Side-chain swaps in a minibinder against a GntR family regulator

The target was a GntR family transcriptional regulator from Streptosporangiales, possibly a single domain of the full protein. Its binding site lay toward the C-terminal end, where beta strands and neighboring loops offered backbone hydrogen bonds, nonpolar side chains and several arginines.

Target sequence: MEVAVRSDDVGTLDVADYTPAYAKVAAAIREAILFGELAPGQAIPSEAQLVQQYGVARETVRRAVAMLRGEGLIVTEHARGSYVREVPERREVIIRPAAVVTSRMPTADERDRLDLPEGVPVLVVEQSGQTEMYPADRVQLRVQG

Starting binder, 63 residues: QLNNLPYRKVIIKLKGKKMKFYDMKNSYIEVSLPSGIKLTLEGPKKGKNEEKIIDVDKLEKQQ

In silico complex, binder last:
Amino acid sequence: MEVAVRSDDVGTLDVADYTPAYAKVAAAIREAILFGELAPGQAIPSEAQLVQQYGVARETVRRAVAMLRGEGLIVTEHARGSYVREVPERREVIIRPAAVVTSRMPTADERDRLDLPEGVPVLVVEQSGQTEMYPADRVQLRVQG
Amino acid sequence: QLNNLPYRKVIIKLKGKKMKFYDMKNSYIEVSLPSGIKLTLEGPKKGKNEEKIIDVDKLEKQQ
Repeated sequence: MEVAVRSDDVGTLDVADYTPAYAKVAAAIREAILFGELAPGQAIPSEAQLVQQYGVARETVRRAVAMLRGEGLIVTEHARGSYVREVPERREVIIRPAAVVTSRMPTADERDRLDLPEGVPVLVVEQSGQTEMYPADRVQLRVQG
Repeated sequence: QLNNLPYRKVIIKLKGKKMKFYDMKNSYIEVSLPSGIKLTLEGPKKGKNEEKIIDVDKLEKQQ
């Protein structure tokens, strides 16, 4: 049985009436990436395709792509275009009941120390009197108890 | 910077103990439970701190 917990419910203001077009385009692509419709390593549609698909100006598409890149969800390479960032094989981290796990953006020092790509959060795991930090995109947690 | 990001607090109850997850914007946490149940946590898209409680002990004791 799989249970998903999402943050698009209560407490999130729906400001769609005033959401800029680039943010709407970015949100659609973000959802596709986060829920697996666009796989790691898969090319996102070209700027021209996105202009056609969403009926928006090219600059709007460029802003949406820039937003996704700043969030660490896509990578743009000069000759290859933009594609979903490939996450390295995730290592398993054992957590026990009573653990406290925080997923947050790193400080500048933490990003440098952990060699984190732009946009990748850190997982902070507190258990048994110890605190350890992991790149959020390179681990999966397993409860063992 | 750390203190100003929106987050969701998720409390997962398991074996009489609580695990606390603080999911920030753009986080994506996959948690596997001993029963094989997989939970996927996704941080807030916008602006508000929230708390949600998942009682896994009840879920796992039901069929």

Everything said here about structures and outcomes comes from computed predictions, and none of it was measured.

In the starting model, the binder's second strand paired with the target's backbone from Ala98 to Ser103, and its third strand paired with target Leu141 and Val143. Each variant carried two swaps in the binder and was compared with the baseline, the best design up to that point.

Swapping Leu14 to Pro and Phe21 to Leu gave a variant that ranked lower than the start. Leu14, in the first strand, had grazed target Val143, while Phe21, in the second, had rested against target Ile95 and Val101. The variant could not be placed reliably on the target. Proline lacks the backbone NH used in strand pairing and may have disturbed the sheet, though the smaller side chain at 21 could also have contributed.

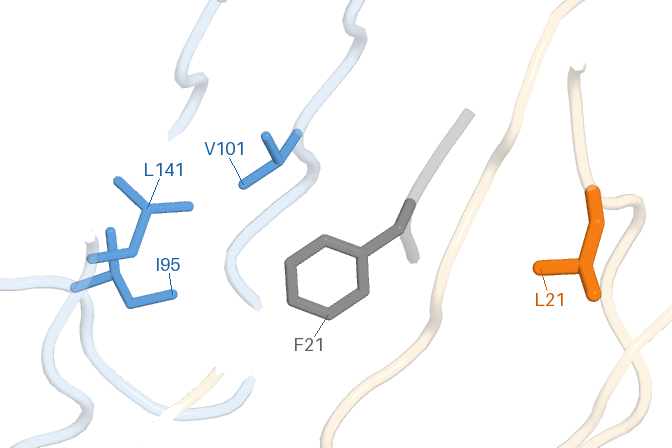
Phe21 (gray) to Leu (orange) near target Ile95, Val101 and Leu141 (blue), with the variant laid onto the earlier pose. These views use one predicted model apiece and draw its polar contacts as dashes; the description keeps to bonds found in a majority of the models.

Leu14 to Pro, this time with Lys46 to Ile, also came out behind in the prediction. Lys46 sat in a loop with no lasting hold on the target, and the variant's placement was again uncertain. Proline was the shared swap and thus the likelier cause, although it was never tested alone.

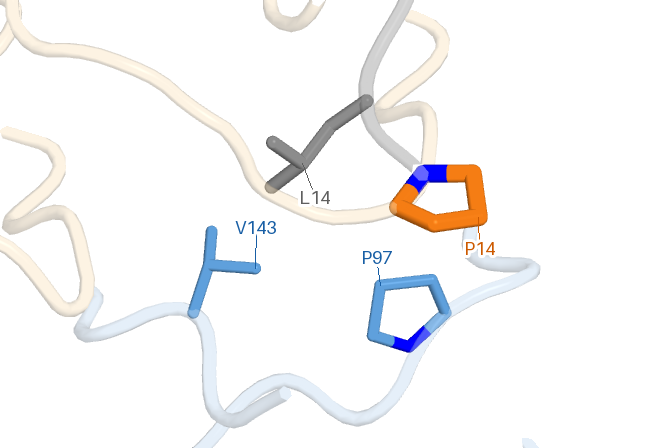
Leu14 to Pro, with target Pro97 and Val143.

With Arg8 to Leu and Val31 to Arg, the design ranked lower. Arg8, in the first strand, had no regular partner on the target, whereas Val31, in the third, had leaned on target Leu141. No dependable binding arrangement emerged, but a long, charged side chain plausibly suited that nonpolar spot poorly.

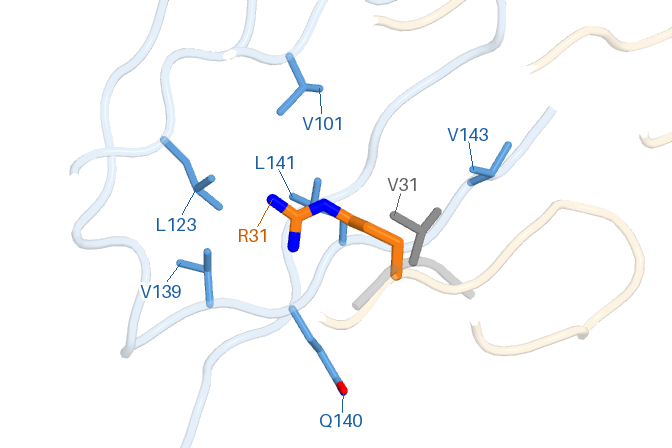
Val31 to Arg, laid onto the earlier pose among target Val101, Leu123, Leu141 and Val143.

Changing Pro44 to Ser and Lys48 to Ser left the ranking about where it was, so the start remained the baseline. Neither loop residue had engaged the target consistently, and the variant's position was too uncertain to show what the serines did.

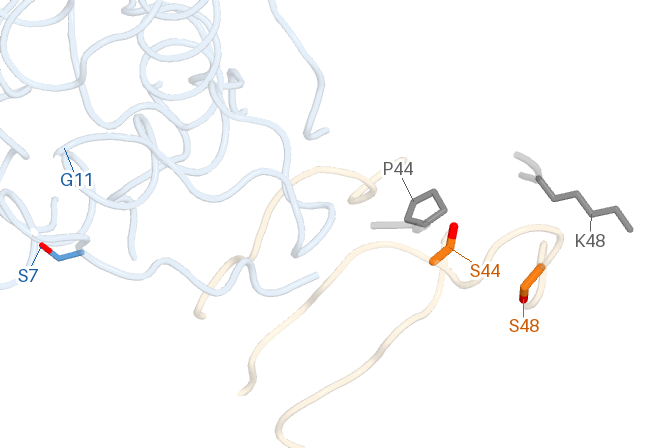
Pro44 to Ser and Lys48 to Ser, with target Ser7 and Gly11.

The variant with Ser27 to Thr and Ser32 to Ile came out far ahead and became the baseline. Ser27, in the loop before the third strand, had only brushed target Ser103 and Pro121. Thr27 hydrogen-bonded to the backbone and side chain of target Ser103 and nestled against target Arg104, Met105 and Pro121. Its extra methyl group may have filled space while steadying the hydroxyl.

Ile32 kept the backbone bonds to target Leu141 and Val143 and the contact with target Arg142, and also reached target Gln140. Isoleucine branches at its beta carbon, a shape that suits strands. Elsewhere, binder Glu30 gained a salt bridge to target Arg90, while binder Lys18 lost its backbone bond to target Ala98 and binder Lys20 parted from target Val100. Either swap, or both, could have driven the gain.

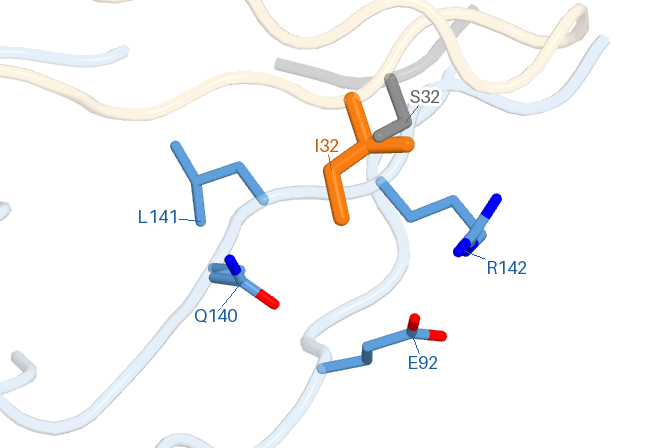
Ser32 to Ile, with target Glu92, Gln140, Leu141 and Arg142.

Phe21 to Ile with Tyr28 to Pro ranked about level and was not kept. Ile21 still met target Val101 but no longer target Ile95. Pro28, in the third strand, gave up tyrosine's backbone hydrogen bond to target Ser103 and its contacts with target Pro121 and Ala136. The binder also settled differently, bringing its Met19 against target Ala99 and its Lys25 against target Met105, which may have offset the losses.

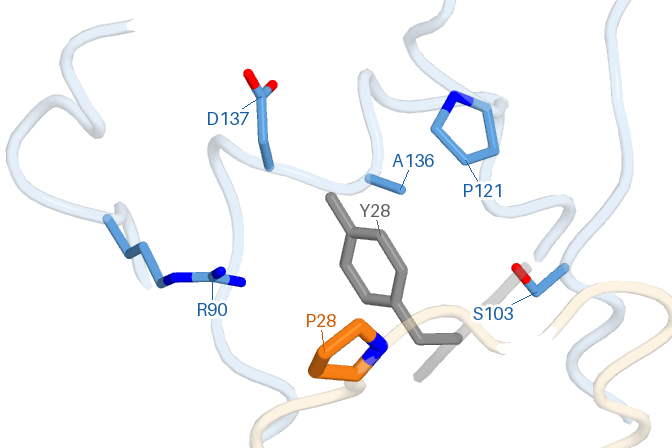
Tyr28 to Pro, with target Ser103, Pro121 and Ala136.

Swapping Lys18 to Glu and Glu30 to Asp moved the design higher, and both swaps were carried forward. Position 18, in the second strand, only skimmed the target loop from Pro97 to Ala99 with either residue. Asp30, in the third strand, kept the backbone bond to target Leu141 and the salt bridge to target Arg90, and now also lay snugly against that arginine. The shorter acid may have fitted better, although the charge reversal at 18 could also have helped.

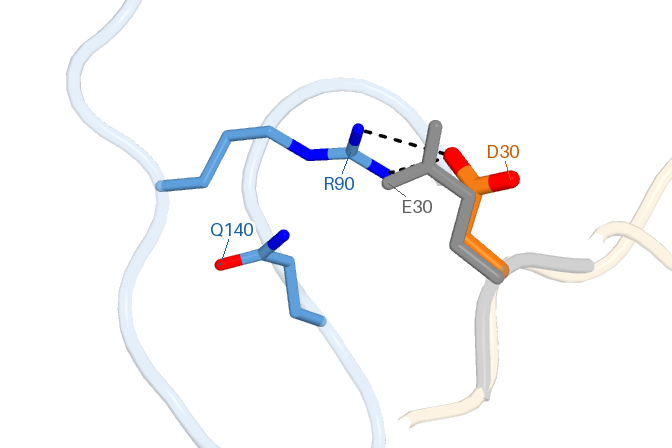
Glu30 to Asp, with target Arg90 and Gln140.

Asp23 to Ile together with Ile29 to Ala came out ahead in the prediction, giving a new baseline. In the second strand, Ile23 settled against target Ser103, which the aspartate had hardly reached. In the third, Ile29 had lain against target Val101, Ser103 and Leu123, and alanine kept only a faint touch on the leucine. Binder Ile32 meanwhile gained contact with target Glu92. A better strand-forming residue at 23 may have outweighed the lost surface, or less bulk at 29 may have eased the fit.

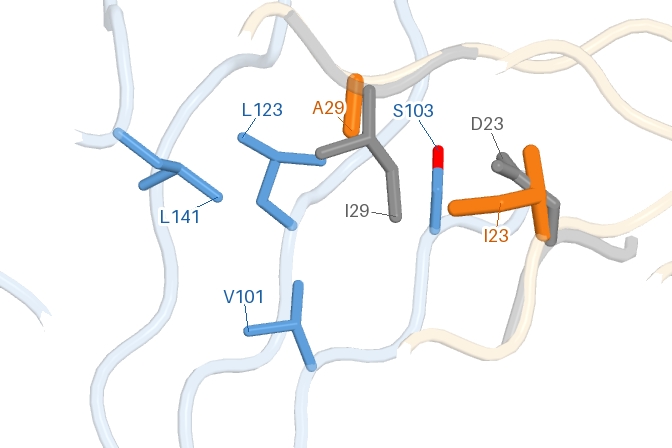
Ile29 to Ala and Asp23 to Ile, with target Val101, Ser103, Leu123 and Leu141.

The ranking hardly moved for Glu18 to Trp and Lys20 to Ala, and the baseline stood. Even tryptophan remained at the fringe of the target loop around Ala98. Ala20 preserved the second strand's backbone bonds to target Ala99 and Val101, suggesting that this position contributed mainly through its backbone.

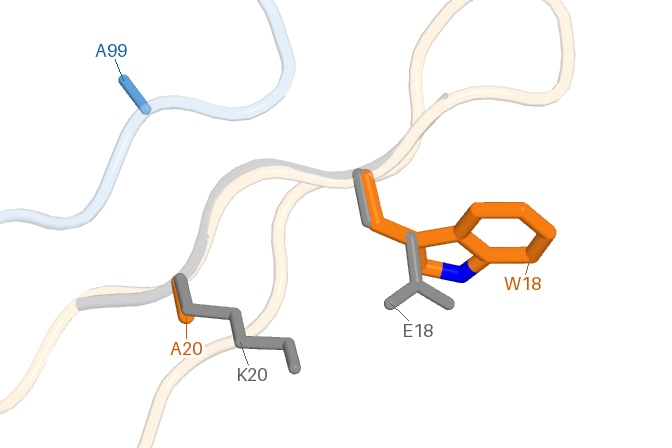
Lys20 to Ala and Glu18 to Trp, with target Ala99.

Lys20 to Leu and Tyr22 to Asn likewise finished about even and were set aside. Both second-strand positions kept their backbone bonds. Leu20 picked up target Val100 as position 22 let it go, and Asn22 still met target Thr102. This trade may explain the tie, although binder Met19 also lost target Ala99 and binder Phe21 lost target Ile95.

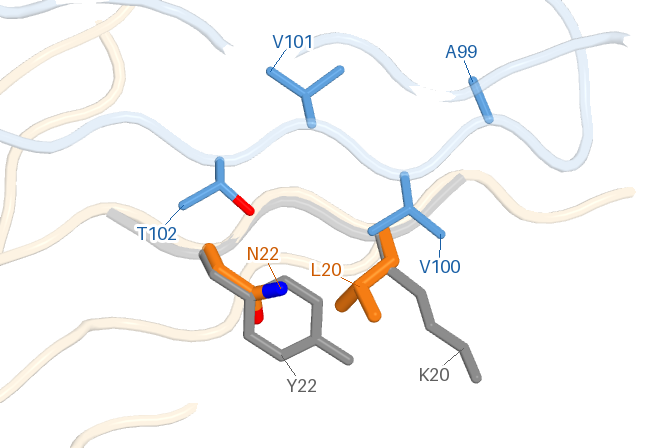
Tyr22 to Asn and Lys20 to Leu, with target Ala99, Val100, Val101 and Thr102.

A variant with Met24 to Gln and Pro34 to Tyr ranked alongside the baseline without replacing it. Gln24, in the second strand, retained the backbone bond to target Ser103 and the contact with target Arg104, but no longer pressed against the serine. Pro34, in a loop, had sat against target Val143, whereas tyrosine only grazed target Arg142 and Val143. Binder Ile12 gained contact with that valine, perhaps compensating.

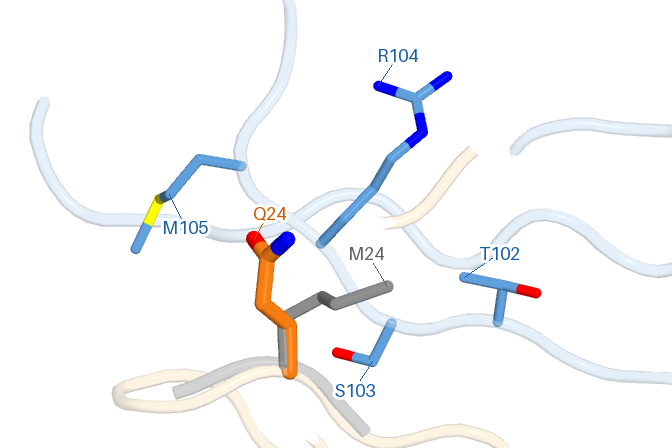
Met24 to Gln, with target Thr102, Ser103, Arg104 and Met105.

Lys20 to Met with Thr27 to Tyr fell far behind. Met20 kept its backbone bonds and added contact with target Val100. Tyr27 still reached target Met105 and Pro121 but lost threonine's hydrogen bonds to target Ser103. The binder moved, and its Tyr28 came away from target Pro121 and Ala136. Since position 20 had tolerated other swaps, the likelier cause was a bulky ring in a niche suited to a small hydroxyl-bearing residue.

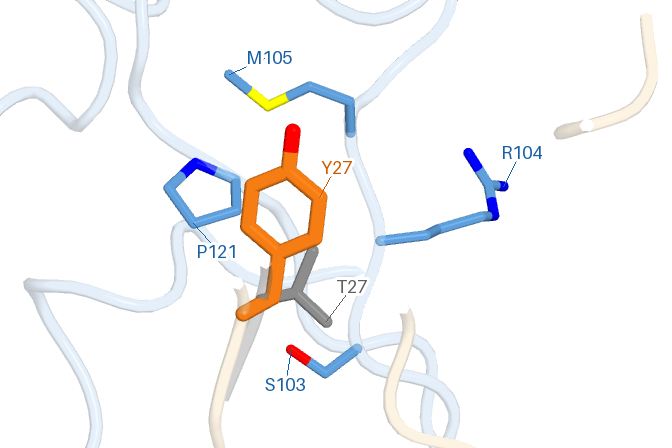
Thr27 to Tyr near target Ser103, Arg104, Met105 and Pro121, with the old binder laid onto the new pose.

Ile12 to Val and Met19 to Trp made no real difference to the ranking and were not adopted. Position 12, in the first strand, stayed in marginal contact with target Val143. Met19, in the second, had lain among target Ile95, Arg96, Pro97, Ala99 and Val143. Tryptophan lost the alanine but hydrogen-bonded to the backbone of target Ile95 and Arg96, and binder Glu18 formed a backbone bond to target Ala98. The contacts did not explain why these additions brought no advantage.

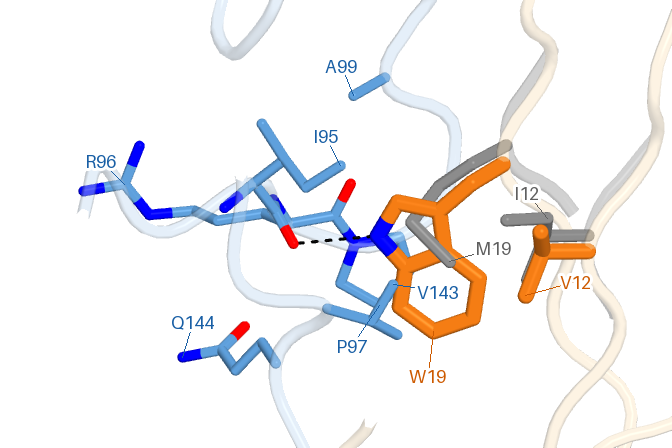
Met19 to Trp and Ile12 to Val, with target Ile95, Arg96, Pro97, Ala99 and Val143.

Changing Thr27 to Asp and Tyr28 to Trp put the design lower. Trp28 reproduced tyrosine's contacts. Asp27 stayed against target Ser103, Arg104 and Pro121, but exchanged the hydrogen bonds to that serine for bonding to the backbone of target Met105. As with tyrosine at 27, the result suggested that threonine's bonds to the serine mattered.

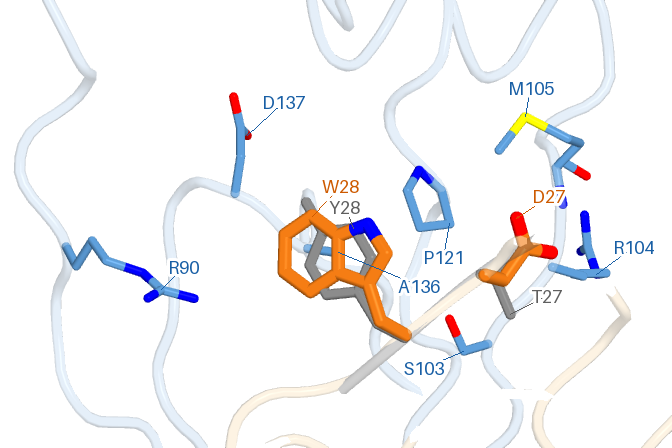
Tyr28 to Trp and Thr27 to Asp, with target Ser103, Arg104, Met105, Pro121 and Ala136.

Tyr22 to Glu and Val31 to Ile roughly tied with the baseline, which was retained. Glu22 held the backbone bonds to target Val101 and Ser103 but lost the ring's contacts with target Val100 and Thr102. Val31 had been only loosely in touch with target Leu141 and Val143, and isoleucine sat more firmly against the latter. The two effects may have cancelled.

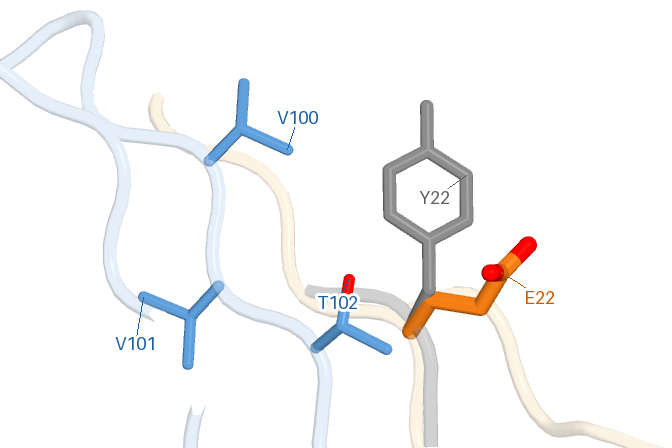
Tyr22 to Glu, with target Val100, Val101 and Thr102.

At the same positions, Tyr22 to Thr and Val31 to Arg ranked far lower. Thr22 kept just the backbone bonds, as glutamate had. Arg31 made only glancing contact with target Leu141, and binder Met19 lost target Ile95 and Ala99. Arginine at 31 had now appeared in two lower-ranking variants, consistent with a penalty for placing bulk and charge among nonpolar side chains.

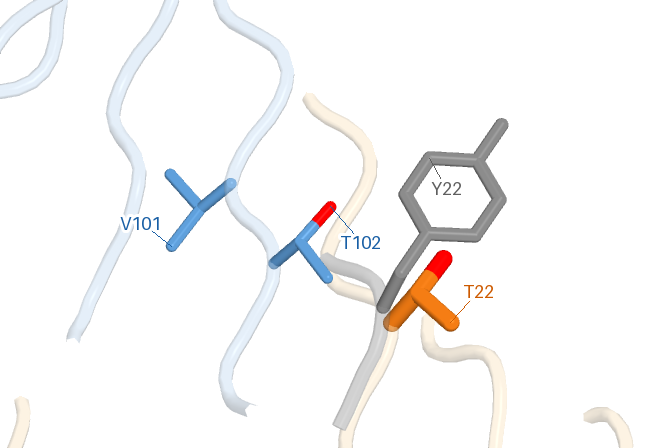
Tyr22 to Thr near target Val101 and Thr102, with the old binder laid onto the new pose.

With Met19 to Ile and Met24 to Tyr, the variant came out ahead, and both swaps were kept. Ile19 met the same target residues as methionine, using a less flexible side chain that favors strands. Tyr24 preserved the backbone bond to target Ser103 and the contacts with target Ser103 and Arg104, and extended to target Thr102. The gain could have come from rigidity at 19, wider coverage at 24, or both.

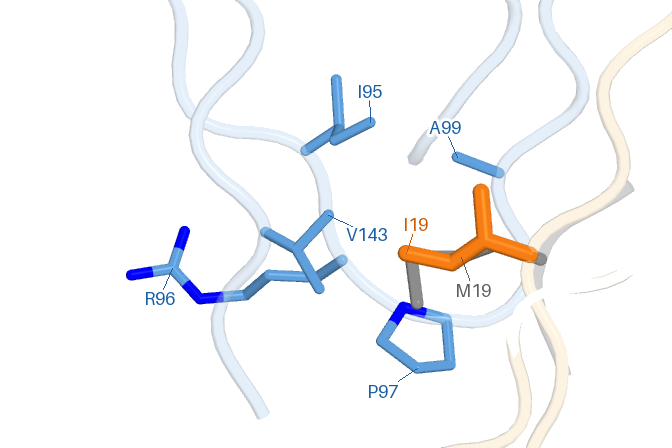
Met19 to Ile, with target Ile95, Arg96, Pro97, Ala99 and Val143.

That variant was the best overall, ranking far higher than the start, and its interface was predicted with confidence. It differed from the start in carrying Glu18, Ile19, Ile23, Tyr24, Thr27, Ala29, Asp30 and Ile32.

Final binder: QLNNLPYRKVIIKLKGKEIKFYIYKNTYADVILPSGIKLTLEGPKKGKNEEKIIDVDKLEKQQ

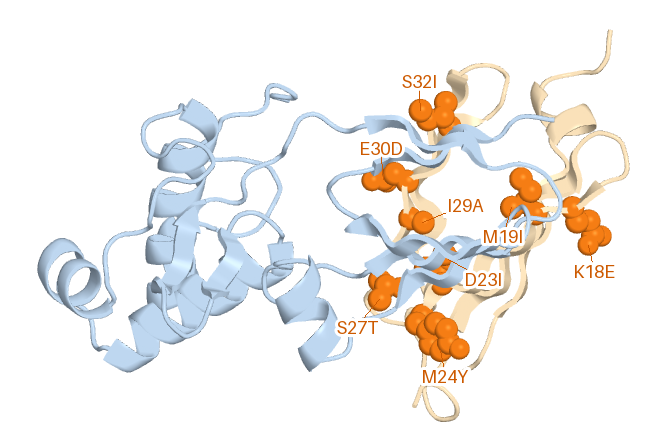
The whole final complex, with the target pale blue, the binder pale orange and side chains that differ from the start shown as orange spheres.

Against this target, the predictions favored a binder that paired with two stretches of backbone: binder positions 20, 22 and 24 with target Ala99, Val101 and Ser103, and binder positions 30 and 32 with target Leu141 and Val143. Between those binder strands, the clearest side-chain preference was for threonine at 27, hydrogen-bonded to target Ser103.

The favored binder also had nonpolar residues at 19 and 21 near target Ile95, isoleucines at 23 and 32, an aromatic ring at 24, a small residue at 29, a short acid at 30 facing target Arg90, and a compact nonpolar residue at 31. Because the swaps came in pairs, these individual preferences remained inferences. Binder positions 18, 20 and 22 accepted varied side chains. The predictions argued against proline at binder position 14, arginine at 31, and replacements at 27 that gave up the hydrogen bonds to target Ser103.